# A nanobody at the surface of a ribosomal protein acetyltransferase

A single tryptophan occurs in the target chain, [ribosomal protein bS18]-alanine N-acetyltransferase from Alphaproteobacteria, and it lies in a loop of the site examined here. The site also includes part of a helix, strands bearing both charged and nonpolar side chains, and a loop with two adjacent tyrosines. The binder is a nanobody of 112 residues.

Target sequence: MVNVYPFNIDTAPYAALERIHGLCFTESWDEDTFEAMLTVYGTYGVAITINEALEGFVLYRQPFDDAEILTICVNPKKENQGYGSRLIKSMLHYLKKPGKCFLEVSPKNTYAVKLYEKFHFKIIHTRKDYYEIGLDAYVMMRDI

Starting nanobody: EVQLVESGGGLVQAGGSLRLSCVASGIGQLGNFLAWYRQPPGNERDWVATITLVATDYADSVKGRFTVSRDNAKNTLYLQMNSLEPEDTATYYCWDAFRNIWGQGTLVTVSS

Structure prediction before any mutation:
């Protein structure tokens, strides 16, 4: 059974967030990092569970009108099943309107870039050599 | 490899001001989720301020006195500290949350 639900600092599944993020990223975040981020005003998440197991999440911040996606990940073994789309759709539902939603993403993460474009995010700027020399980051934005 | 180096700490009298800098060095740039923490002598590390793409946020104890900012061209995070109090005495650390890296810290001592 697939469930999608919001979380905050008090309800976050910290160990599972760390586990899934570690599957998605080489430079992944630990529980203390997630807690520190969720302590910051306006920071929330949306989780997707399959049979009560966490398989993906998005972490975002909207302290006022504008929002930002801090990270999104889906267990790599569960990709291409629409879970990323469900996470973004659910997050966008929770955002206050009107405003702008921003994110940064590696151009090499083509799956994430295509997902964001599906939800009408557009590249507005490129941060040159953000990760290292020759490895830029896209800044993407959409209206809320 | 990105490394964070804080500077600008020192001895200052109560009511004074300091500006701390955190410079990213190496082949990367500062991320979009940056924070200042401080560790008073003999105490735990406390959150001070955060800056993200969309906003800044401050601990209640420093609101109105401290301002966090960044300069992407210089790859530098700043903390402007005004109206300093002896309770602000601490080692101040910058944190790049996305990279999960910390600077080595800069000591601020506020005398009465």
């Amino acid at each position: 059974m697939v469930n999608v639900y919001p979380f905050n600092i008090d309800t976050a599944p910290y160990a599972a967030l760390e586990r899934i993020h570690g599957l998605c990223f080489t430079e992944s975040w630990d529980e203390d990092t997630f807690e520190a981020m969720l302590t910051v005003y306006g920071t929330y998440g949306v989780a997707i569970t399959i049979n009560e197991a966490l398989e993906g999440f998005v972490l975002y911040r909207q302290p006022f009108d504008d929002a930002e996606i801090l990270t999104i990940c889906v267990n790599p073994k569960k990709e291409n099943q629409g879970y990323g789309s469900r996470l973004i759709k659910s997050m966008l539902h929770y955002l206050k309107k009107p405003g702008k939603c921003f994110l940064e993403v590696s151009p090499k993460n083509t799956y994430a870039v295509k997902l964001y474009e599906k939800f009408h995010f557009k590249i507005i700027h490129t941060r040159k050599d953000y990760y290292e020399i020759g490895l830029d980051a896209y800044v993407m934005m959409r209206d809320i | 490899e990105v490394q964070l180096v804080e500077s600008g700490g020192g001895l200052v009298q109560a009511g004074g001001s300091l500006r701390l800098s955190c410079v990213a060095s190496g082949i990367g740039q500062l991320g979009n989720f940056l924070a200042w923490y401080r560790q008073p002598p003999g105490n735990e590390r406390d959150w001070v301020a955060t800056i993200t793409l969309v906003a800044t946020d401050y601990a209640d104890s420093v609101k109105g006195r401290f301002t966090v900012s960044r300069d992407n061209a210089k790859n530098t995070l700043y903390l402007q500290m005004n109206s300093l109090e002896p309770e602000d005495t601490a080692t101040y650390y910058c944190w790049d949350a996305f990279r999960n890296i910390w600077g080595q810290g800069t000591l601020v001592t506020v005398s009465s």

All the structures and outcomes described here are computed predictions, not measurements. Numbering runs sequentially along each chain and follows no antibody scheme. Each mutant is built on the incumbent, the best design up to that point.

## CDR2 and the charged strands

For T52Y, the predicted outcome is a large loss of affinity. The binder's T52, in CDR2, lies against target R61 and E68 and hydrogen bonds to both. Tyrosine also has a hydroxyl but carries it beyond a rigid ring, which is probably too bulky here. The mutant has no reliable docked structure to confirm this.

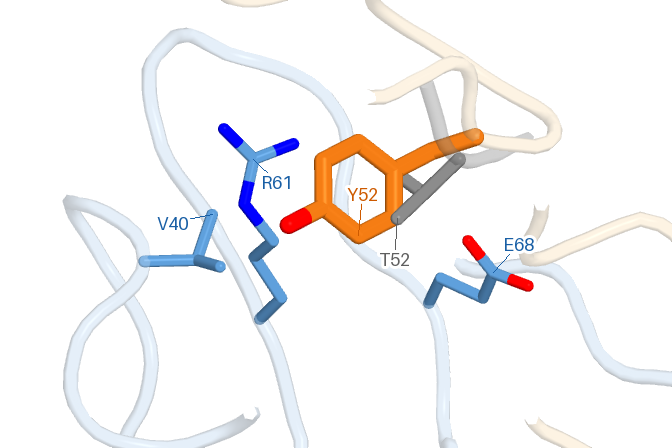
T52Y beside target V40, R61 and E68, with the old side chain in gray, the new one in orange and the target residues in blue. Each close-up shows one of several predicted models, with close polar atoms joined by dashes; the text follows the consensus of the predictions, so the two can differ.

Predicted affinity after T52R is sharply reduced. Arginine could in principle pair with target E68, but it is much longer than threonine and brings a positive charge toward target R61. Size or repulsion may be responsible, though the binder's placement is too uncertain to say.

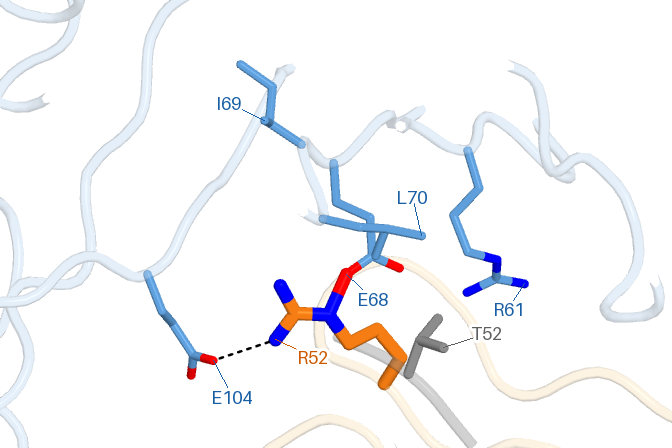
T52R with target R61, E68, I69, L70 and E104.

## CDR3 and the tryptophan loop

When D57E/F98L is modelled, the complex is destabilized. In CDR2, D57 hydrogen bonds to the backbone of target Y41. The longer glutamate exchanges that bond for a salt bridge to target R61 and packing against Y41, P63 and F64. In CDR3, leucine keeps the contacts of F98 with target W29 and L70 but no longer reaches M37. Either replacement could carry the cost, and the new salt bridge does not offset it.

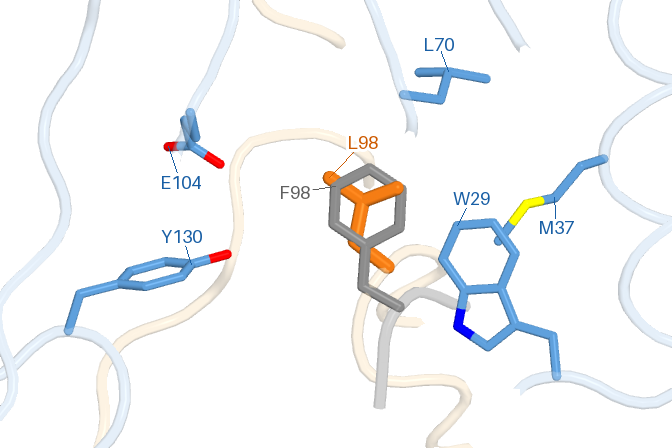
F98L among target W29, M37, L70, E104 and Y130.

Under N100H, predicted affinity goes down. Histidine preserves this CDR3 position's hydrogen bond to target T33 and adds both a bond and packing to target W29. Meanwhile, the backbone of binder L30 loses its bond to target R127. The richer local contacts do not explain the decline, which may reflect a shift elsewhere.

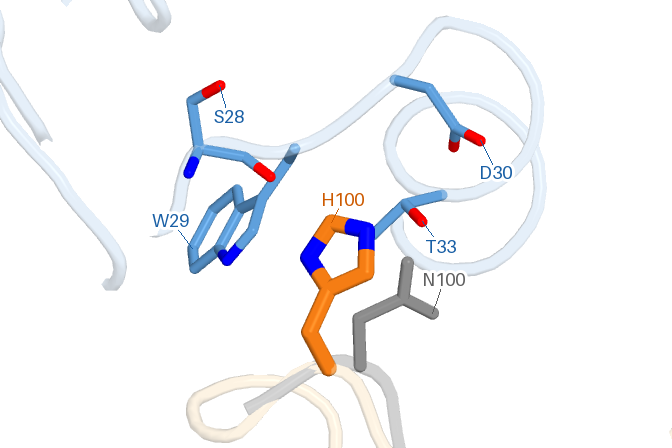
N100H next to target S28, W29, D30 and T33.

The computed change in binding for N32I/F98G is a large decrease. In CDR1, N32 hydrogen bonds to target E104 and R127, which an isoleucine side chain cannot do. Glycine at binder position 98 removes the ring that rests on target W29, M37 and L70. No dependable complex emerges, and this mutant alone cannot separate the two effects.

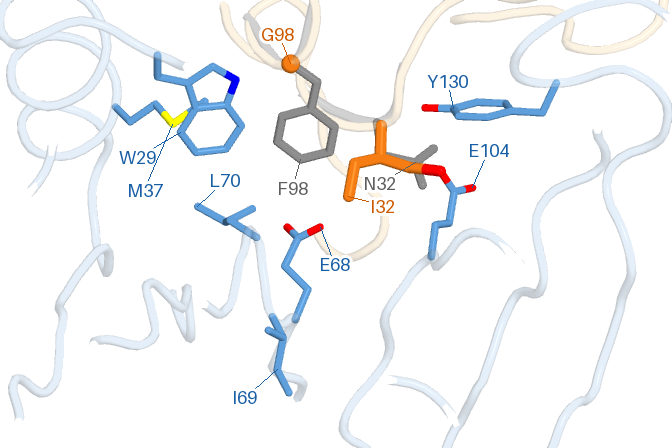
N32I/F98G with target residues including W29, M37, L70 and E104.

For F98G alone, the prediction is essentially no change in affinity. The ring's packing disappears, but the binder's backbone still hydrogen bonds to target W29. The ring therefore seems dispensable, which points to N32I, alone or in combination, as the source of the preceding loss. The starting design remains the incumbent.

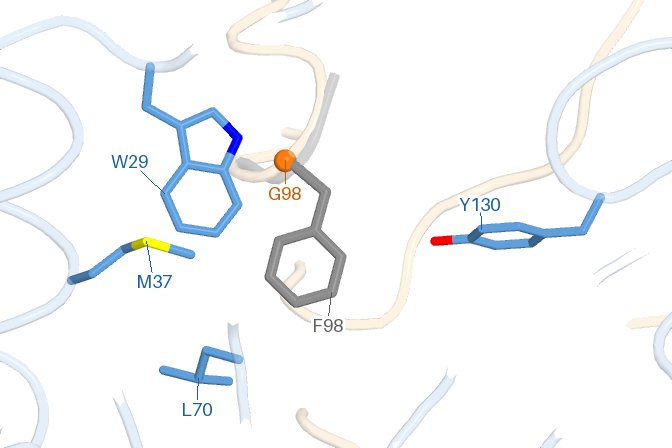
F98G with target W29, M37, L70 and Y130.

## From the CDR2 turn to CDR1

Predicted affinity after V54L is greatly reduced. The binder's V54 nestles among target P63, D66, A67, E68 and F102. Leucine is only one carbon larger and is also nonpolar, yet the mutant cannot be placed on the target with confidence. The niche probably selects for the compact shape of valine.

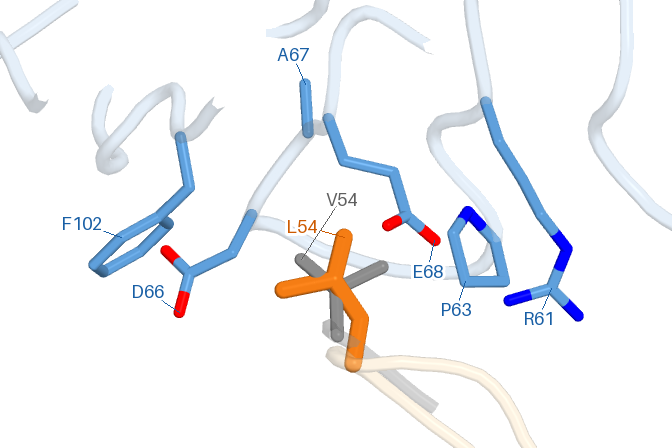
V54L amid target R61, P63, D66, A67, E68 and F102.

When G31L/N32Y is modelled, the complex is stabilized. In CDR1, G31 only grazes target R127 and Y130, whereas leucine packs against the rings of Y130 and Y131. The binder's new Y32 gives up the asparagine's hydrogen bonds, bonds to the backbone of target I69 and lies against L70 and E104. Its own backbone bonds to target Y130.

Elsewhere, binder R99 gains a bond to the backbone of target Y131. Target R127 loses its bond to binder L30 but is also relieved of a nearby like charge, framework R70 of the binder. Both replacements are carried forward in the new incumbent.

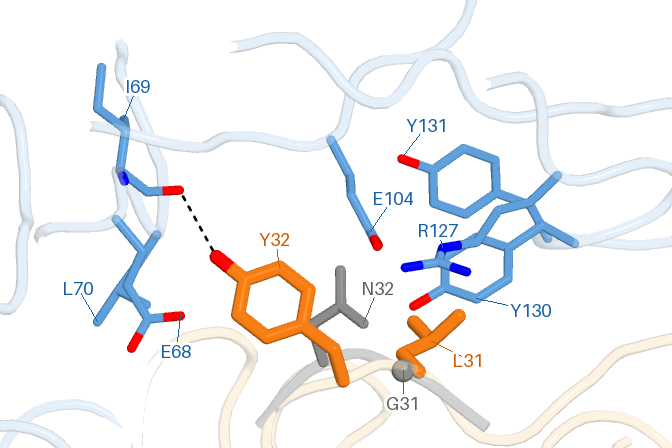
G31L/N32Y with target residues including I69, L70, E104, Y130 and Y131.

Under the reversion Y32N, predicted affinity goes up. Asparagine recovers its hydrogen bond to target E104 and keeps the backbone bond to Y130. In CDR2, the V54 backbone gains a bond to target E68, and D57 settles against target V40. The small amide appears to suit its acidic neighbour better than the ring does.

This mutant becomes the incumbent. Because it differs from the start only by G31L, it isolates the benefit of that leucine, which plausibly comes from covering the target's two tyrosines with a nonpolar side chain.

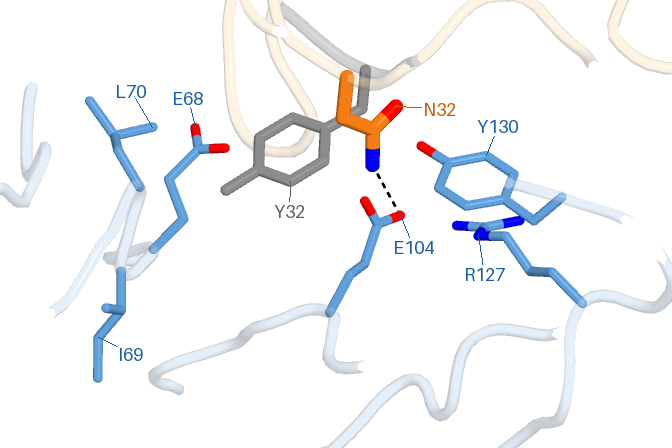
Y32N with target E68, I69, L70, E104, R127 and Y130.

## The strands and the tyrosine loop

For T52W/F98L, the predicted outcome is a large loss of affinity. Tryptophan puts a double ring where the binder's threonine bonds to target R61 and E68, while leucine reduces the side chain facing target W29. The complex is too uncertain for its contacts to be read. Since binder position 98 tolerates even glycine in the starting design, crowding at 52 is the likelier cause.

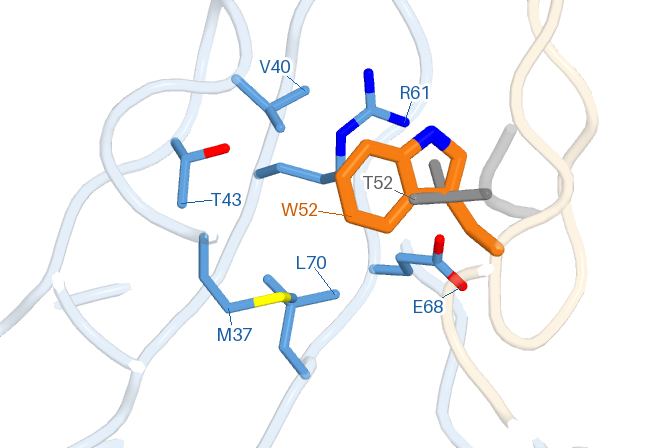
T52W surrounded by target M37, V40, T43, R61, E68 and L70.

Computed affinity after Q29H/T52N is much reduced. In CDR1, histidine still lies on target Y130 but lacks the bonds that Q29 makes to the backbones of target K128 and Y130. Asparagine at binder position 52 retains the bonds to target R61 and E68, yet binder V54 and A55 lose their backbone bonds to the same pair, despite some added packing nearby. A replacement can thus keep its own partners in a mutant whose wider network frays, although neither replacement can be singled out here.

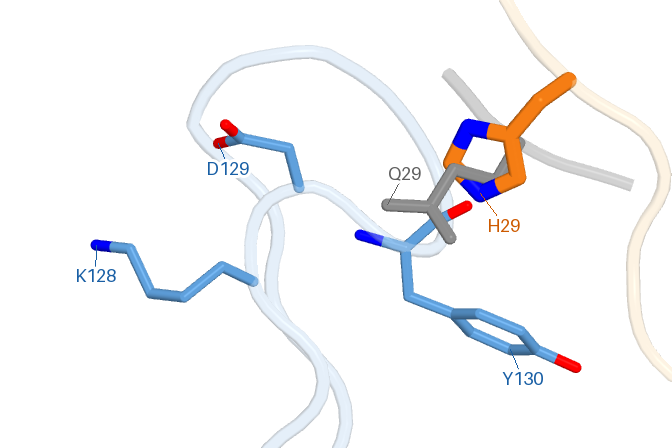
Q29H alongside target K128, D129 and Y130.

When G28V/V54Y is modelled, the complex is strongly destabilized. The binder's G28 only skims the target's tyrosine loop, and valine finds no lasting contact there. The flanking I27 and Q29 lose their backbone bonds to target I133 and Y130. Tyrosine at binder position 54 touches target F102 but abandons the niche formed by P63, D66, A67 and E68. That agrees with a size limit at 54, although the disturbance of CDR1 may also contribute.

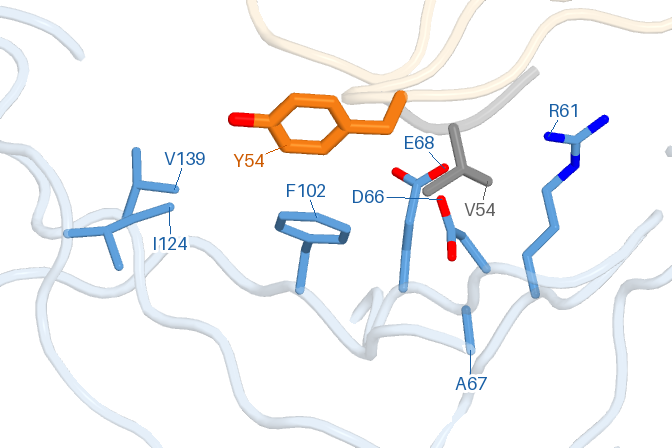
V54Y with target residues including D66, A67, E68 and F102.

## The nonpolar patch and the flanking loops

Under F33D/N100H, predicted affinity falls steeply. In CDR1, F33 covers a nonpolar patch of target M37, V40 and L70, while binder N100 makes only glancing contact with target D30 and T33 in this incumbent. Burying aspartate on that patch would strip water from a charged group, a plausible cause of the loss. However, the mutant gives no trustworthy structure, and N100H is unfavorable by itself in the starting design.

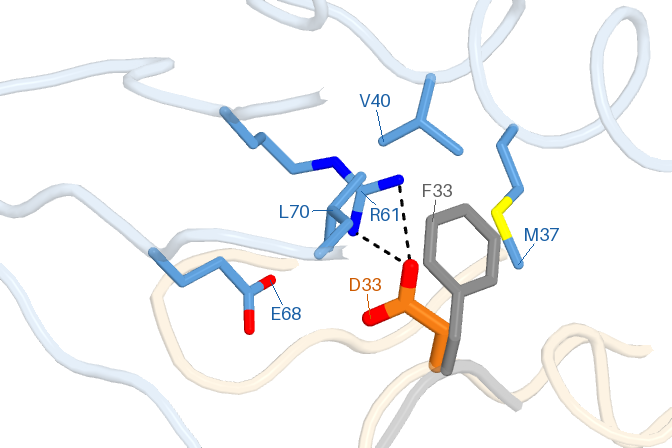
F33D facing target M37, V40, R61, E68 and L70.

The computed change in binding for I27F/L30M is negligible. Phenylalanine in CDR1 keeps the packing and the backbone bond with target I133, though it no longer lies against E132. Methionine, like the leucine it replaces, merely brushes target Y130. These positions appear to accept other nonpolar side chains, but the incumbent is retained.

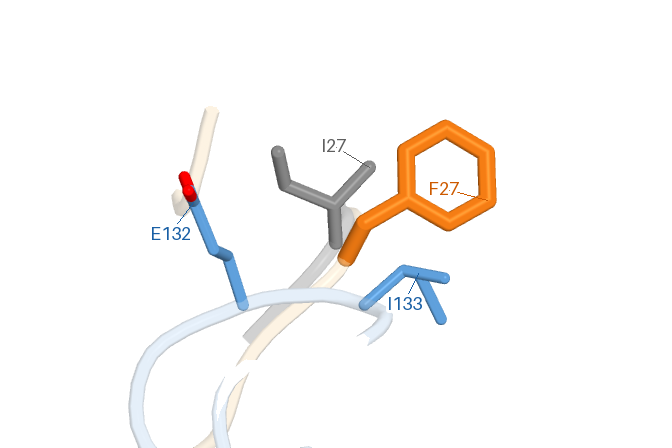
I27F beside target E132 and I133.

For F98S/R99Y, the prediction is a large loss of affinity. In CDR3, serine keeps only the backbone bond to target W29. The binder's R99 bonds to the backbones of target Y130 and Y131, whereas tyrosine holds Y131 alone. Binder A97 gains packing on target M37, but CDR2 loses contacts with target R61 and V40. The earlier tolerance of F98G casts suspicion on R99Y, although a polar serine beside nonpolar residues could carry its own penalty.

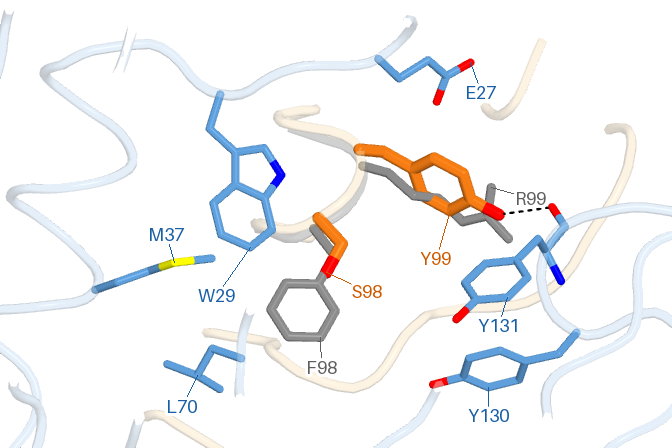
F98S/R99Y with target E27, W29, M37, L70, Y130 and Y131.

## Along the length of CDR2

For T52E/L53N, expected affinity is greatly reduced. The binder's E52 forms a salt bridge with target R61 but also approaches the negative charge of target E68. Its neighbour N53 bonds to target E68 and E104, giving up leucine's packing on F102. Binder V54 and A55 again lose their backbone bonds. With opposite target charges so close together, a side chain attracted to one may be repelled by the other, though the share of each replacement is unknown.

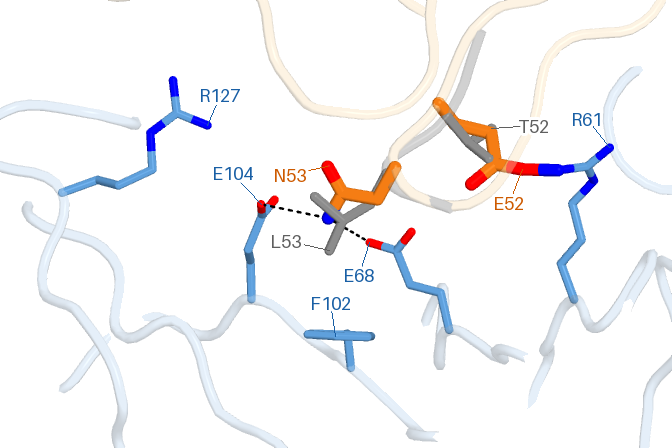
T52E/L53N among target R61, E68, F102, E104 and R127.

Predicted affinity after L53K/D57W is far lower. Lysine introduces a charge where binder L53 rests on target F102. Tryptophan replaces the short aspartate that fits against target V40 and Y41 and bonds to the Y41 backbone. Either could be disruptive, and without a well-defined complex the cause stays open.

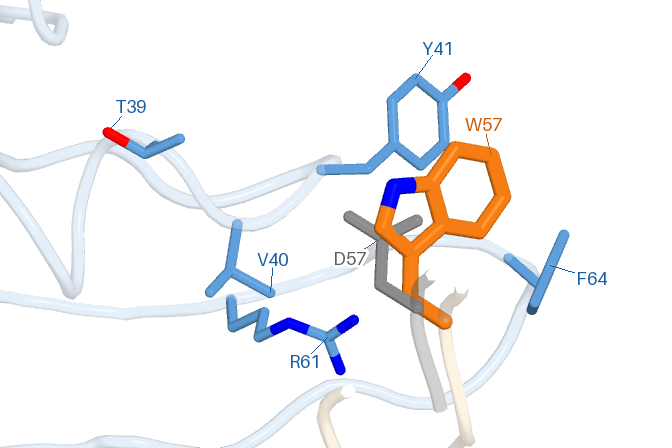
D57W near target T39, V40, Y41, R61 and F64.

When D57Y is modelled, the complex is severely destabilized. Tyrosine lies against target V40 and P63 and bonds to R61, but the bond to the Y41 backbone is gone. Binder T52 loses its own bond to target R61, and the backbones of binder L53 and V54 release target E68. The larger residue seems to displace CDR2, a reading consistent with the losses in the mutants carrying glutamate or tryptophan here.

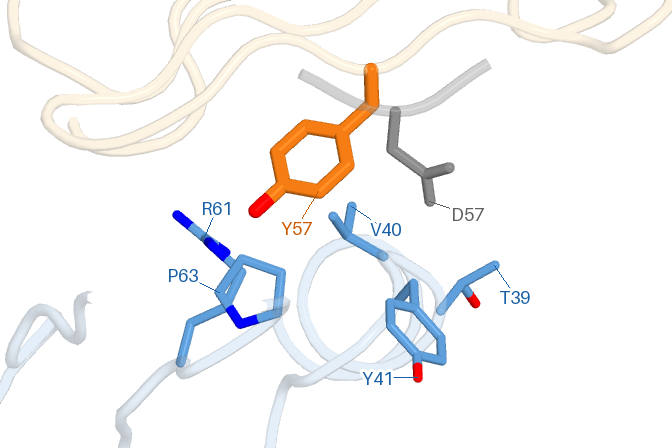
D57Y with target T39, V40, Y41, R61 and P63.

## The interface as a whole

The best design overall is the starting nanobody with the single replacement G31L. It is predicted to bind far better than the start, and its interface is modelled with confidence.

Final nanobody: EVQLVESGGGLVQAGGSLRLSCVASGIGQLLNFLAWYRQPPGNERDWVATITLVATDYADSVKGRFTVSRDNAKNTLYLQMNSLEPEDTATYYCWDAFRNIWGQGTLVTVSS

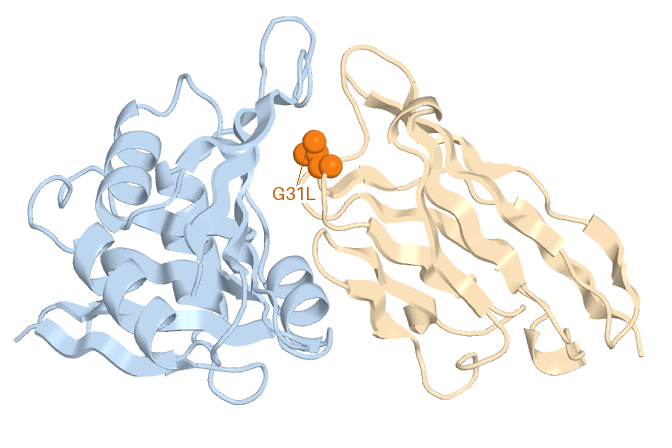
The whole final complex, with the target in pale blue, the binder in pale orange and the side chain introduced by G31L as orange spheres.

Against the target's tyrosine loop, the predictions favor a nonpolar leucine at binder position 31, with binder Q29 and R99 hydrogen bonding to the loop's backbone. They prefer a small polar asparagine at binder position 32, facing target E104. They are also consistent with keeping the binder's aromatic F33 over target M37, V40 and L70, although the evidence for binder positions 29, 33 and 99 comes only from paired replacements.

In CDR2, the predictions favor compact side chains: a neutral threonine at 52 to bond with target R61 and E68, valine at 54 in the adjoining niche, and aspartate at 57 against the backbone of target Y41. Binder positions 27 and 30 allow some nonpolar variation, and position 98 can do without its ring, at least in the starting design. The changes to avoid are added bulk at binder positions 52, 54 and 57, charge at 52 and probably 33, and new side-chain contacts that come at the expense of the backbone hydrogen bonds between CDR2 and the target's strands.